# Substitutions in a minibinder against a metallohydrolase

The target is a metallohydrolase from Pseudomonadota.

Target sequence: MAAKVTFFQVGNGDMTLVRLADTQGTSILTDVHIRSAADDPKDDTPDVASALRNRLKYDNNDRPFVDVFMLSHPDQDHCGGLRKHFWLGRPEDYPDDHLKRSEKRIIIRELWSSPLIFRRRSKNHTLCEDAQAFNTEARRRVKYWREHGYAFSGNRIR

Starting minibinder: DEEAIEKVLEALQRLLEDAKSRDEIRRDIEELPRLLRRARRIIRKKQDDDEKEVVIQLGPGRYLEIRLR

The predicted pose of the binder on its target:
Amino acid sequence: MAAKVTFFQVGNGDMTLVRLADTQGTSILTDVHIRSAADDPKDDTPDVASALRNRLKYDNNDRPFVDVFMLSHPDQDHCGGLRKHFWLGRPEDYPDDHLKRSEKRIIIRELWSSPLIFRRRSKNHTLCEDAQAFNTEARRRVKYWREHGYAFSGNRIR
Amino acid sequence: DEEAIEKVLEALQRLLEDAKSRDEIRRDIEELPRLLRRARRIIRKKQDDDEKEVVIQLGPGRYLEIRLR
């Protein structure tokens, strides 16, 4: 089995899906930039949200997921659309089971966070709302691990 | 140029083909994003505006062609 790298057409910024050649076909998504225009079917902007979902696996609850998500930069063009298209919260609170697959938020099984990602933004820049949401979810998963001594899919960060 | 893209693709292939699990990728958490950004910049300079995505398949023993769309 061959590893596969998909570079989505997002304009400025990055959105890249890596699928490893391991037995599970582990998916690693690095950055997202899903503009509002990309979600508008009347707009010519490429619909990368659908393209991403078409490449994802579904779990036993029929929820789409990536095995790993990581940010390389905290700018809007590297995290835009995170809140809209991904579930940032506890798996038991997942609210989209009644929706069709194309509308369900994507679960992040394991979050990868690095303090080095944000140190270049120490000046007077304010993090965009999607980057703030990423940080909030990362802190939730760290707290979960501290309270339980372990974490499974949807509550895991490394 | 073409030599630059081949070097980046070789590095990606080496990283991704040899990885038995996500743990091997995570040992240098910044290496993968760094290589992907270099690859994307080179590929974007050669892409037509109408392309929705670029797919690179990395096979055993060598990396392989960029597939558009």
């Amino acid at each position: 089995m061959a590893a596969k790298v998909t570079f989505f057409q997002v304009g400025n910024g990055d959105m890249t899906l890596v699928r490893l050649a391991d037995t599970q076909g582990t998916s690693i998504l690095t950055d997202v930039h899903i503009r509002s225009a990309a979600d508008d079917p009347k707009d010519d902007t490429p619909d990368v949200a659908s393209a991403l979902r078409n490449r994802l696996k579904y779990d036993n609850n029929d929820r789409p997921f990536v095995d790993v998500f990581m940010l390389s930069h905290p700018d809007q063009d590297h995290c835009g659309g995170l809140r809209k298209h991904f579930w940032l919260g506890r798996p038991e609170d997942y609210p989209d089971d009644h929706l069709k697959r194309s509308e369900k938020r994507i679960i992040i099984r394991e979050l990868w966070s690095s303090p080095l990602i944000f140190r270049r933004r120490s000046k007077n820049h304010t993090l965009c709302e999607d980057a703030q949401a990423f940080n909030t979810e990362a802190r939730r998963r760290v707290k979960y691990w501290r309270e339980h001594g372990y974490a499974f899919s949807g509550n895991r960060i490394r | 140029d073409e030599e630059a893209i081949e070097k980046v693709l070789e590095a990606l292939q080496r990283l991704l083909e040899d990885a038995k699990s996500r743990d091997e990728i995570r040992r240098d958490i910044e290496e993968l994003p760094r290589l992907l950004r270099r690859a994307r910049r080179i590929i974007r300079k050669k892409q037509d505006d109408d392309e929705k995505e670029v797919v690179i398949q990395l096979g055993p023993g060598r990396y392989l062609e960029i597939r558009l769309r």

All structures and binding outcomes here came from computation, and none was measured.

## The first strand and the loop before it

The first mutant, with lysine in place of Asp49 and phenylalanine in place of Gln57, behaved as an improved binder in the predictions. Loop position 49 lost its backbone hydrogen bond to the target's Gln9, while Phe57, on the first strand, lay against the target's Lys4 as glutamine had. The binder's Glu51 gained hydrogen bonds to the target backbone at Val10 and Gly11, which may have helped. Both substitutions were kept, making this design the incumbent.

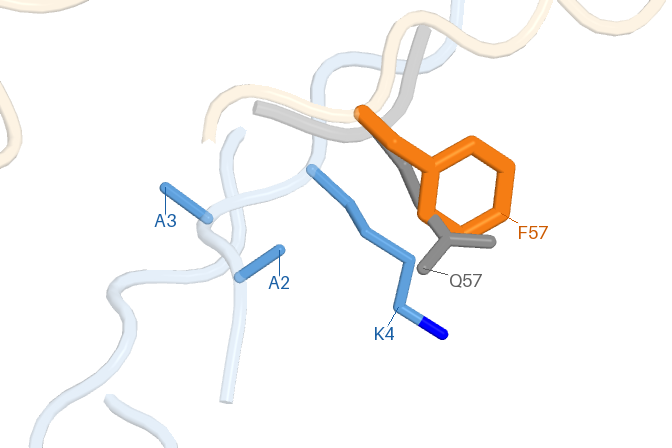
Phenylalanine in place of Gln57 near target Ala2, Ala3 and Lys4, with the old side chain gray, the new one orange and target residues blue. Only one of the repeated predictions is pictured each time, with dashes for its possible hydrogen bonds; the description keeps to bonds found in a majority of the models.

## The second and third helices

Next came histidine in place of Asp23, asparagine in place of Ile25, glutamate in place of Arg26 and proline in place of Leu36. This mutant was predicted to bind far worse than the incumbent, and had no reliable placement. Asp23 had paired with the target's Arg158, Ile25 and Arg26 had covered its Trp112, and Leu36 had sat among its Val5, Phe7, Thr16 and Val18. Proline may also have disrupted the third helix.

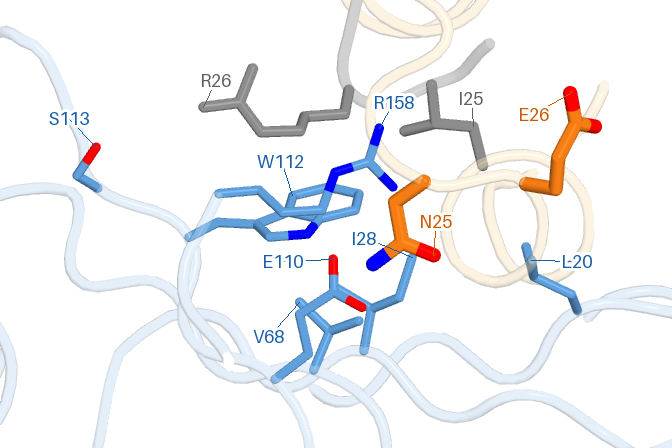
Glutamate in place of Arg26 and asparagine in place of Ile25, laid onto the earlier pose near target Leu20, Trp112 and Arg158.

With lysine in place of Arg40 and arginine in place of Lys52, predicted affinity fell steeply. Lys40 kept the salt bridge to the target's Asp14 but lost the hydrogen bond to its Gly11 backbone, and the binder's Ala39 and Ile43 left the target's Phe7. Position 52 made only glancing contact either way. Arginine's branched tip may bridge backbone groups that lysine cannot.

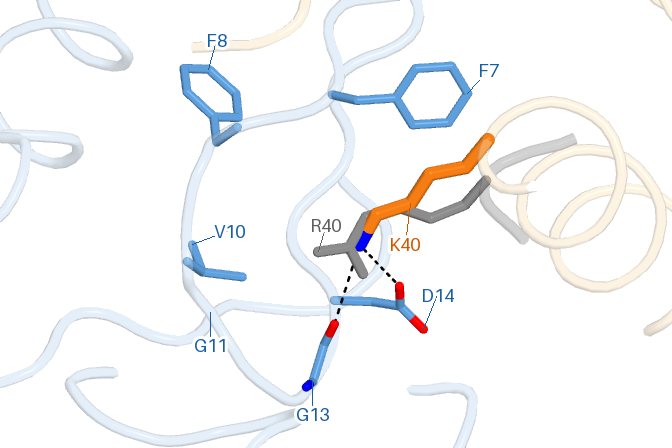
Lysine in place of Arg40 near target Phe7, Gly11, Gly13 and Asp14.

Following asparagine in place of Arg44 and histidine in place of Arg69, computed affinity decreased sharply. On the second strand, His69 turned a like-charge encounter with the target's Arg55 into a hydrogen bond. However, Asn44, perhaps too short, lost the bond to the target's Gly11 backbone, and the binder shifted.

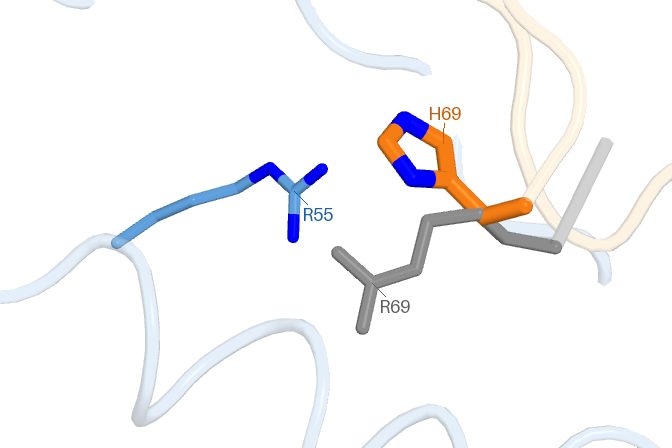
Histidine in place of Arg69 near target Arg55, with the old binder laid onto the new pose.

With leucine in place of Ile25 and proline in place of Ala39, the modelled grip loosened greatly, and no trustworthy pose emerged. Ile25 had touched the target's Leu20 and Trp112, and Ala39 its Phe7. A mid-helix proline, which cannot donate a backbone hydrogen bond, was the more obvious suspect.

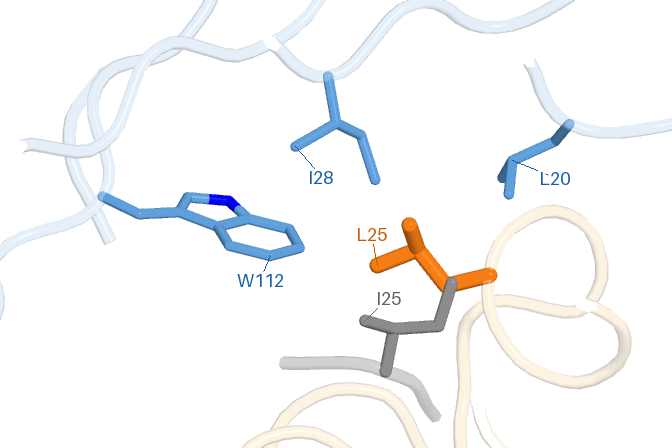
Leucine in place of Ile25, laid onto the earlier pose near target Leu20, Ile28 and Trp112.

After tryptophan in place of Arg26, tyrosine in place of Arg40, arginine in place of Leu58 and tyrosine in place of Arg69, expected affinity was far lower. The binder could not be placed with confidence. Tyrosine could not reproduce Arg40's salt bridge to the target's Asp14, and position 58 put a charge where leucine had met its Ala3, but the cause remained unresolved.

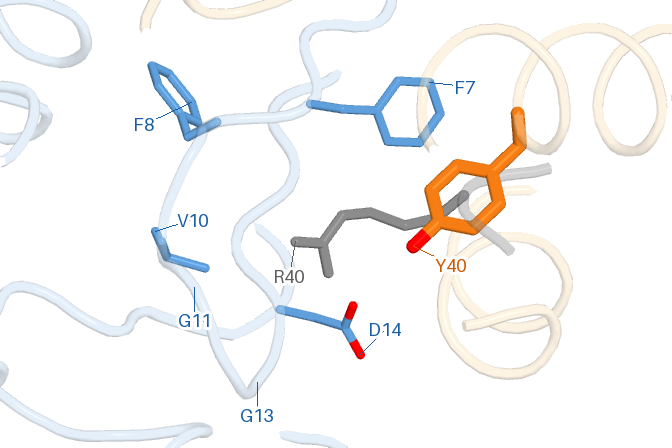
Tyrosine in place of Arg40 near target Phe7, Gly11 and Asp14.

The mutant with methionine in place of Ile25 and glycine in place of Arg44 behaved as a severely compromised binder in the model, again without a dependable pose. Glycine removed the side chain that had reached the target's Gly11, and it tends to weaken helices. Flexible methionine may also have fitted the target's Leu20 and Trp112 less snugly.

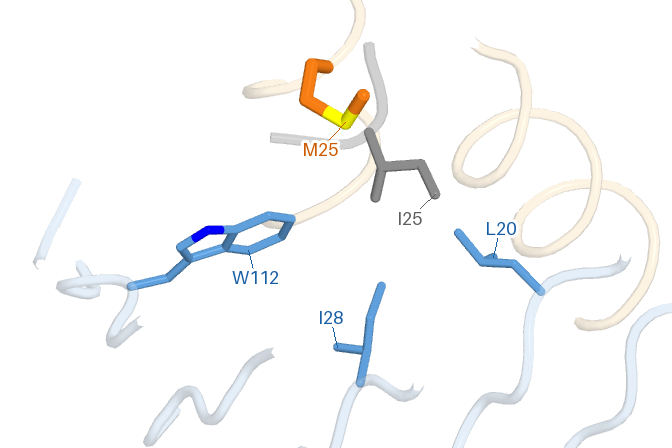
Methionine in place of Ile25, laid onto the earlier pose near target Leu20, Ile28 and Trp112.

## The helices and strands together

Another mutant carried alanine in place of Arg22, lysine in place of Arg26, leucine in place of Ala39 and glutamate in place of Arg67. It was predicted to bind much worse. Positions 22 and 26 lost hold of the target's Trp112, though Leu39 stayed on its Phe7. In a different pose, Glu67 paired with the target backbone at Val5 and Phe7 and formed salt bridges to its Arg19 and Arg55, apparently too little to compensate.

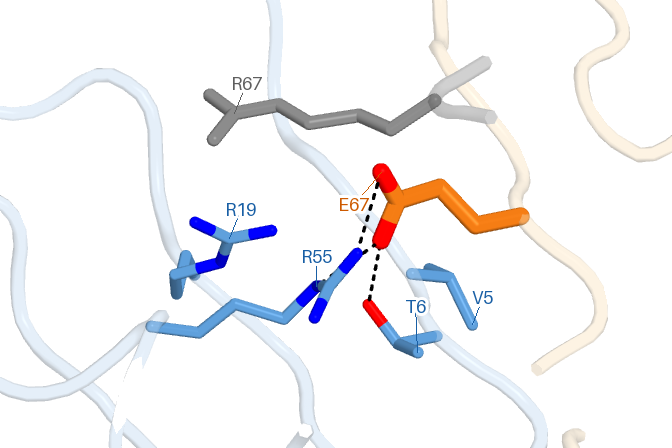
Glutamate in place of Arg67 near target Val5, Arg19 and Arg55, with the old binder laid onto the new pose.

With glutamate in place of Leu16, phenylalanine in place of Leu32, arginine in place of Glu53 and arginine in place of Val54, predicted affinity dropped heavily. As the binder shifted, position 16 on the first helix moved from the target's Ala3 and Val18 to its Leu20 and Ala21, and Phe32 took up Val18. Neither new arginine held the target, so Glu53's salt bridge to Arg55 and Val54's backbone pairing with Phe7 disappeared. Losing that strand attachment was probably costly.

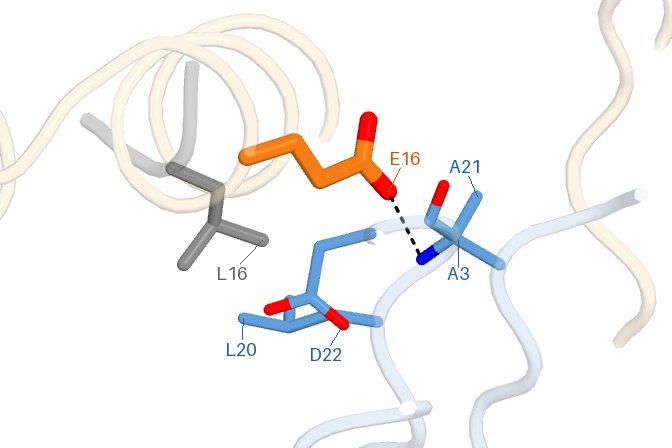
Glutamate in place of Leu16 near target Leu20 and Ala21, with the old binder laid onto the new pose.

Following leucine in place of Arg22 and valine in place of Leu36, computed affinity decreased greatly. Leu22 gave up the salt bridge to the target's Glu110 but spread across its Thr26, Ile28, Val68 and Trp112. Val36 retained only the target's Thr16, losing Val5, Phe7 and Val18, which suggested that it underfilled this largely hydrophobic site.

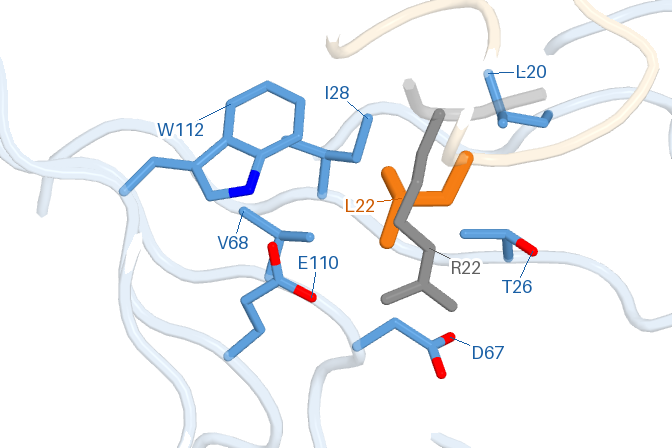
Leucine in place of Arg22 near target Thr26, Ile28, Val68 and Trp112.

## Along the paired strands

With phenylalanine in place of Leu32, leucine in place of Glu51, isoleucine in place of Val54 and tryptophan in place of Arg67, the modelled grip became much looser. The pose shifted, and Phe32 traded the target's Ile28 for Val18. None of the other new residues held the target, leaving the strand without its former bonds to Phe7 and to Gln9 through Gly11.

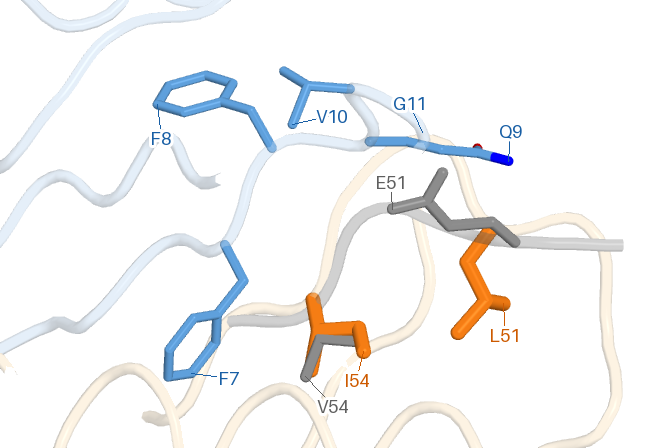
Leucine in place of Glu51 and isoleucine in place of Val54 near target Phe7 through Gly11.

After aspartate in place of Glu30 and alanine in place of Glu51, expected affinity was lower. Asp30 gained a hydrogen bond to the target's Ser114. Ala51 kept its backbone bond to the target's Gln9 but had no carboxylate to reach Val10 and Gly11, a loss that may have outweighed the gain.

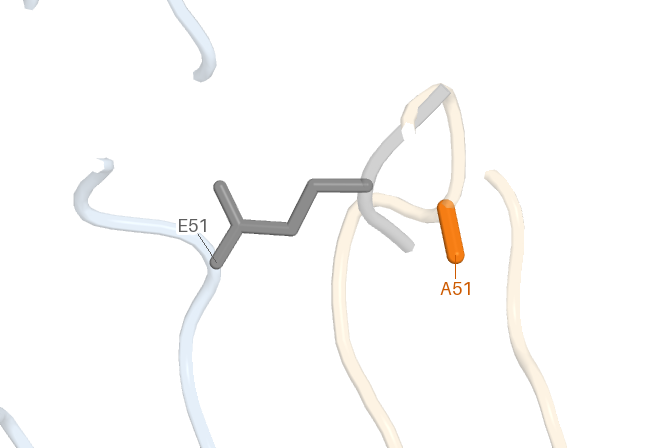
Alanine in place of Glu51, with the old binder laid onto the new pose and no target residue close enough to draw.

The mutant with methionine in place of Glu30 and arginine in place of Ile56 behaved as a badly compromised binder in the predictions. Position 30 had no lasting contact before or after. Arg56 lost isoleucine's backbone pairing with the target's Val5 and its contact with Phe7, and the binder shifted. A charged chain probably suited this nonpolar surface poorly.

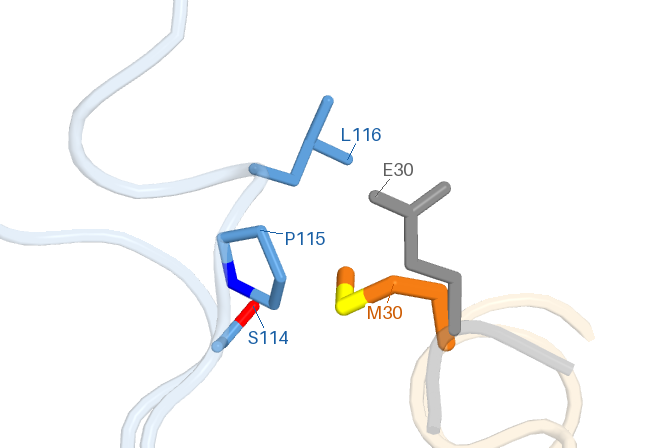
Methionine in place of Glu30 near target Ser114, Pro115 and Leu116.

With lysine in place of Glu53 and phenylalanine in place of Leu58, the binder was predicted to bind worse. Lys53 lost the salt bridge to the target's Arg55, which it would be expected to repel, and Phe58 left the target's Ala3. In the shifted pose, the binder's Glu65 paired with the target's Val5 instead.

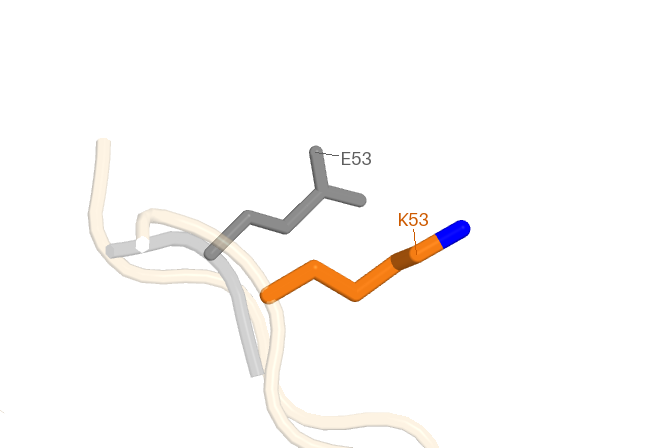
Lysine in place of Glu53, with the old binder laid onto the new pose and no target residue close enough to draw.

## Around the target's Phe7 and Trp112

With phenylalanine in place of Leu36 and tyrosine in place of Ile56, predicted affinity fell a long way, and the pose was uncertain. Both original side chains had rested on the target's Phe7, so the larger rings may have crowded that surface.

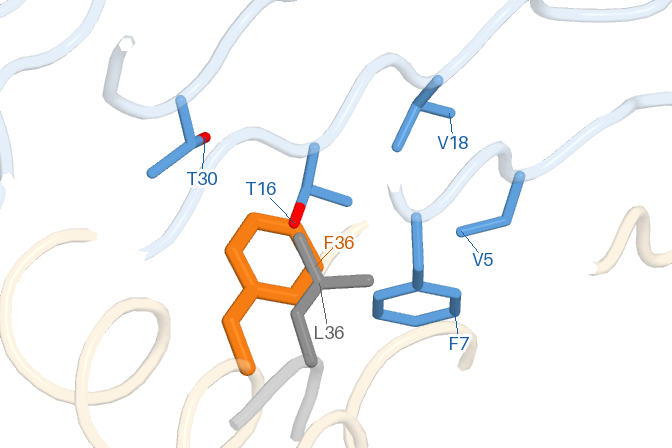
Phenylalanine in place of Leu36 near target Val5, Phe7, Thr16 and Val18.

Following proline in place of Arg22, tyrosine in place of Arg26, lysine in place of Asp50 and valine in place of Lys52, computed affinity increased. Pro22 lost the salt bridge to the target's Glu110 but nestled against its Thr26 and Trp112. Tyr26 stayed on the target's Trp112 and Arg158, giving up a hydrogen bond but removing a like-charge encounter. Lys50 only grazed the target's Gln9.

Val52, a good strand former, now paired with and lay against the target's Phe7. The strand had slid by two residues, bringing the binder's Val54 opposite the target's Val5. No substitution could be credited alone, and all four passed into the new incumbent.

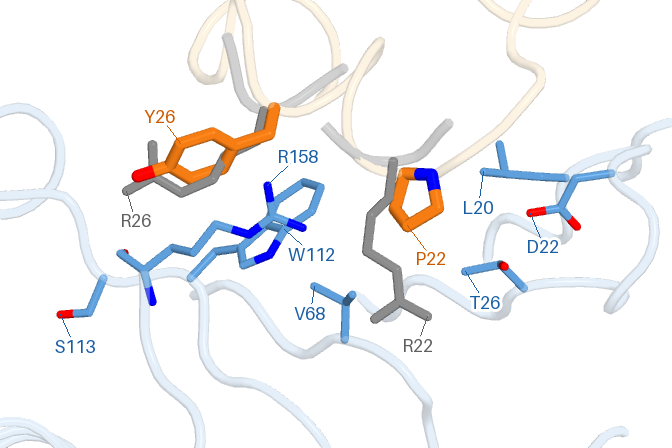
Proline in place of Arg22 and tyrosine in place of Arg26 near target Thr26, Trp112 and Arg158.

With arginine in place of Ile29 and leucine in place of Val54, the modelled grip loosened relative to this new incumbent. Leu54 kept its backbone pairing and added contact with the target's Val5 and Phe7. In the loop between helices, Arg29 kept the target's Trp112 but lost Ser114 and Ile117, perhaps because that surface favored a compact nonpolar group.

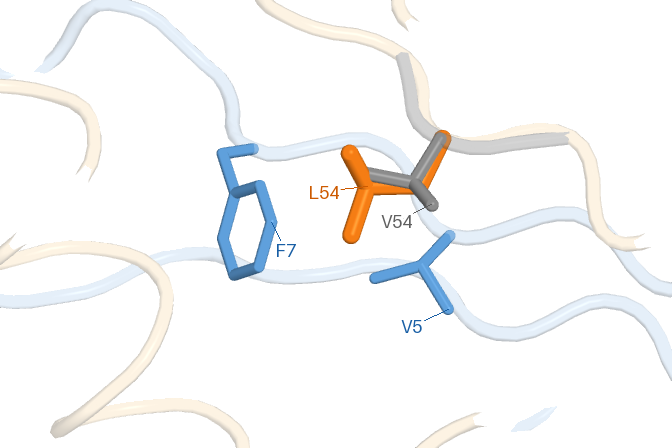
Leucine in place of Val54 near target Val5 and Phe7.

After leucine in place of Pro33, tyrosine in place of Arg44, phenylalanine in place of Glu51 and histidine in place of Glu53, expected affinity was much lower, with no credible pose. Pro33 had touched the target's Met70, and Arg44 had bonded to its Asn12. Both glutamates had formed salt bridges with the target's Arg55, so removing their charges plausibly contributed.

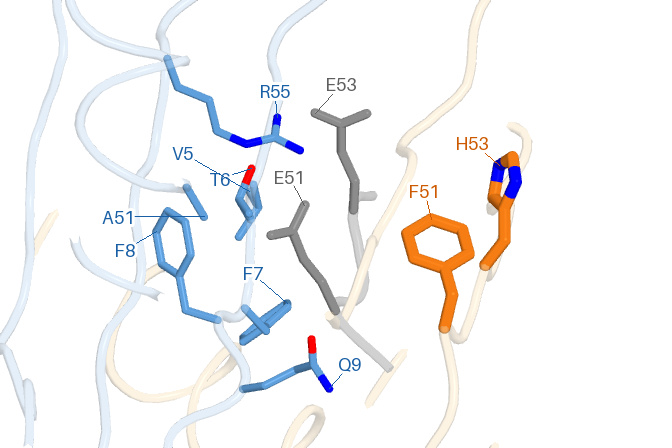
Phenylalanine in place of Glu51 and histidine in place of Glu53, laid onto the earlier pose near target Thr6 and Arg55.

The mutant with arginine in place of Ile29 and arginine in place of Leu36 behaved as a far poorer binder in the model. Arg29 again lost the target's Ser114 and Ile117. Arg36 formed salt bridges to the target's Asp14 and Asp31 but left its Val18. The drop exceeded that of the other Arg29 mutant, suggesting that those bridges did not repay burying a charge here.

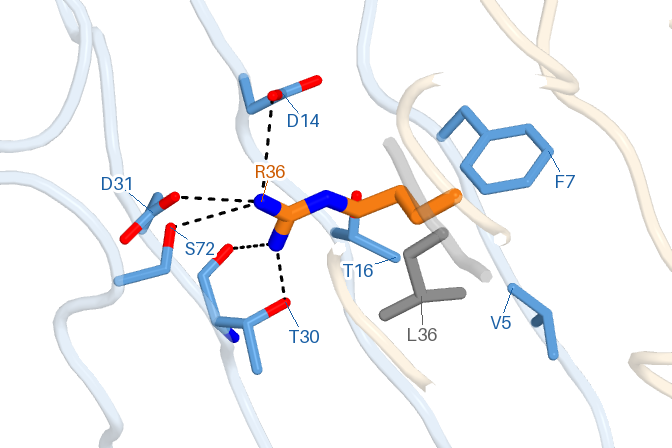
Arginine in place of Leu36 near target Phe7, Asp14, Thr16 and Asp31.

## What the target wants from a binder

The best design carried Lys49 and Phe57 together with Pro22, Tyr26, Lys50 and Val52. It was predicted to bind far better than the starting design, with a confidently modelled interface.

Final sequence: DEEAIEKVLEALQRLLEDAKSPDEIYRDIEELPRLLRRARRIIRKKQDKKEVEVVIFLGPGRYLEIRLR

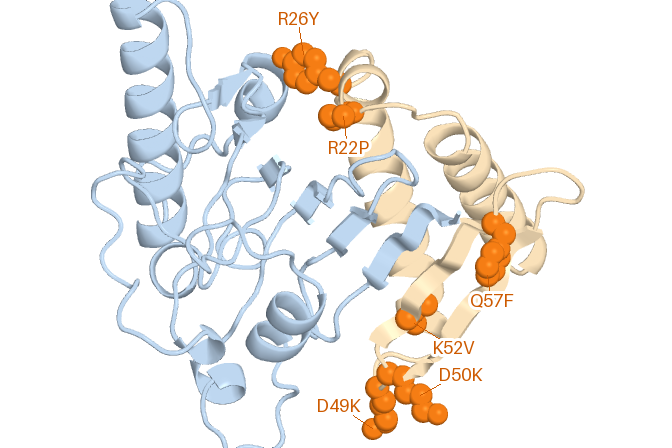
The whole final complex, with the target pale blue, the binder pale orange and side chains that differ from the start as orange spheres.

Because substitutions always came in groups, preferences at single positions remain inferences. The predictions favored a binder strand whose Val52, Val54, Ile56 and Leu58 paired with the target backbone at Phe7, Val5, Ala3 and Met1, with acidic side chains at 51 and 53 facing the target's Arg55.

On the third helix, they favored medium-sized, nonpolar Leu36, with Ala39 and Ile43 also covering the target's Phe7, and long arginines at 40 and 44 reaching its Gly11 and Asn12. Around the target's Trp112, they favored the binder's uncharged Pro22, Ile25, Tyr26 and Ile29, with Asp23 pairing with the target's Arg158.

The predictions disfavored designs with proline at 36 or 39, a smaller or bulkier residue at 36, or arginine at 29, 36, 54 or 56, as well as those lacking the acids at 51 and 53. New salt bridges did not rescue mutants that had given up nonpolar contact.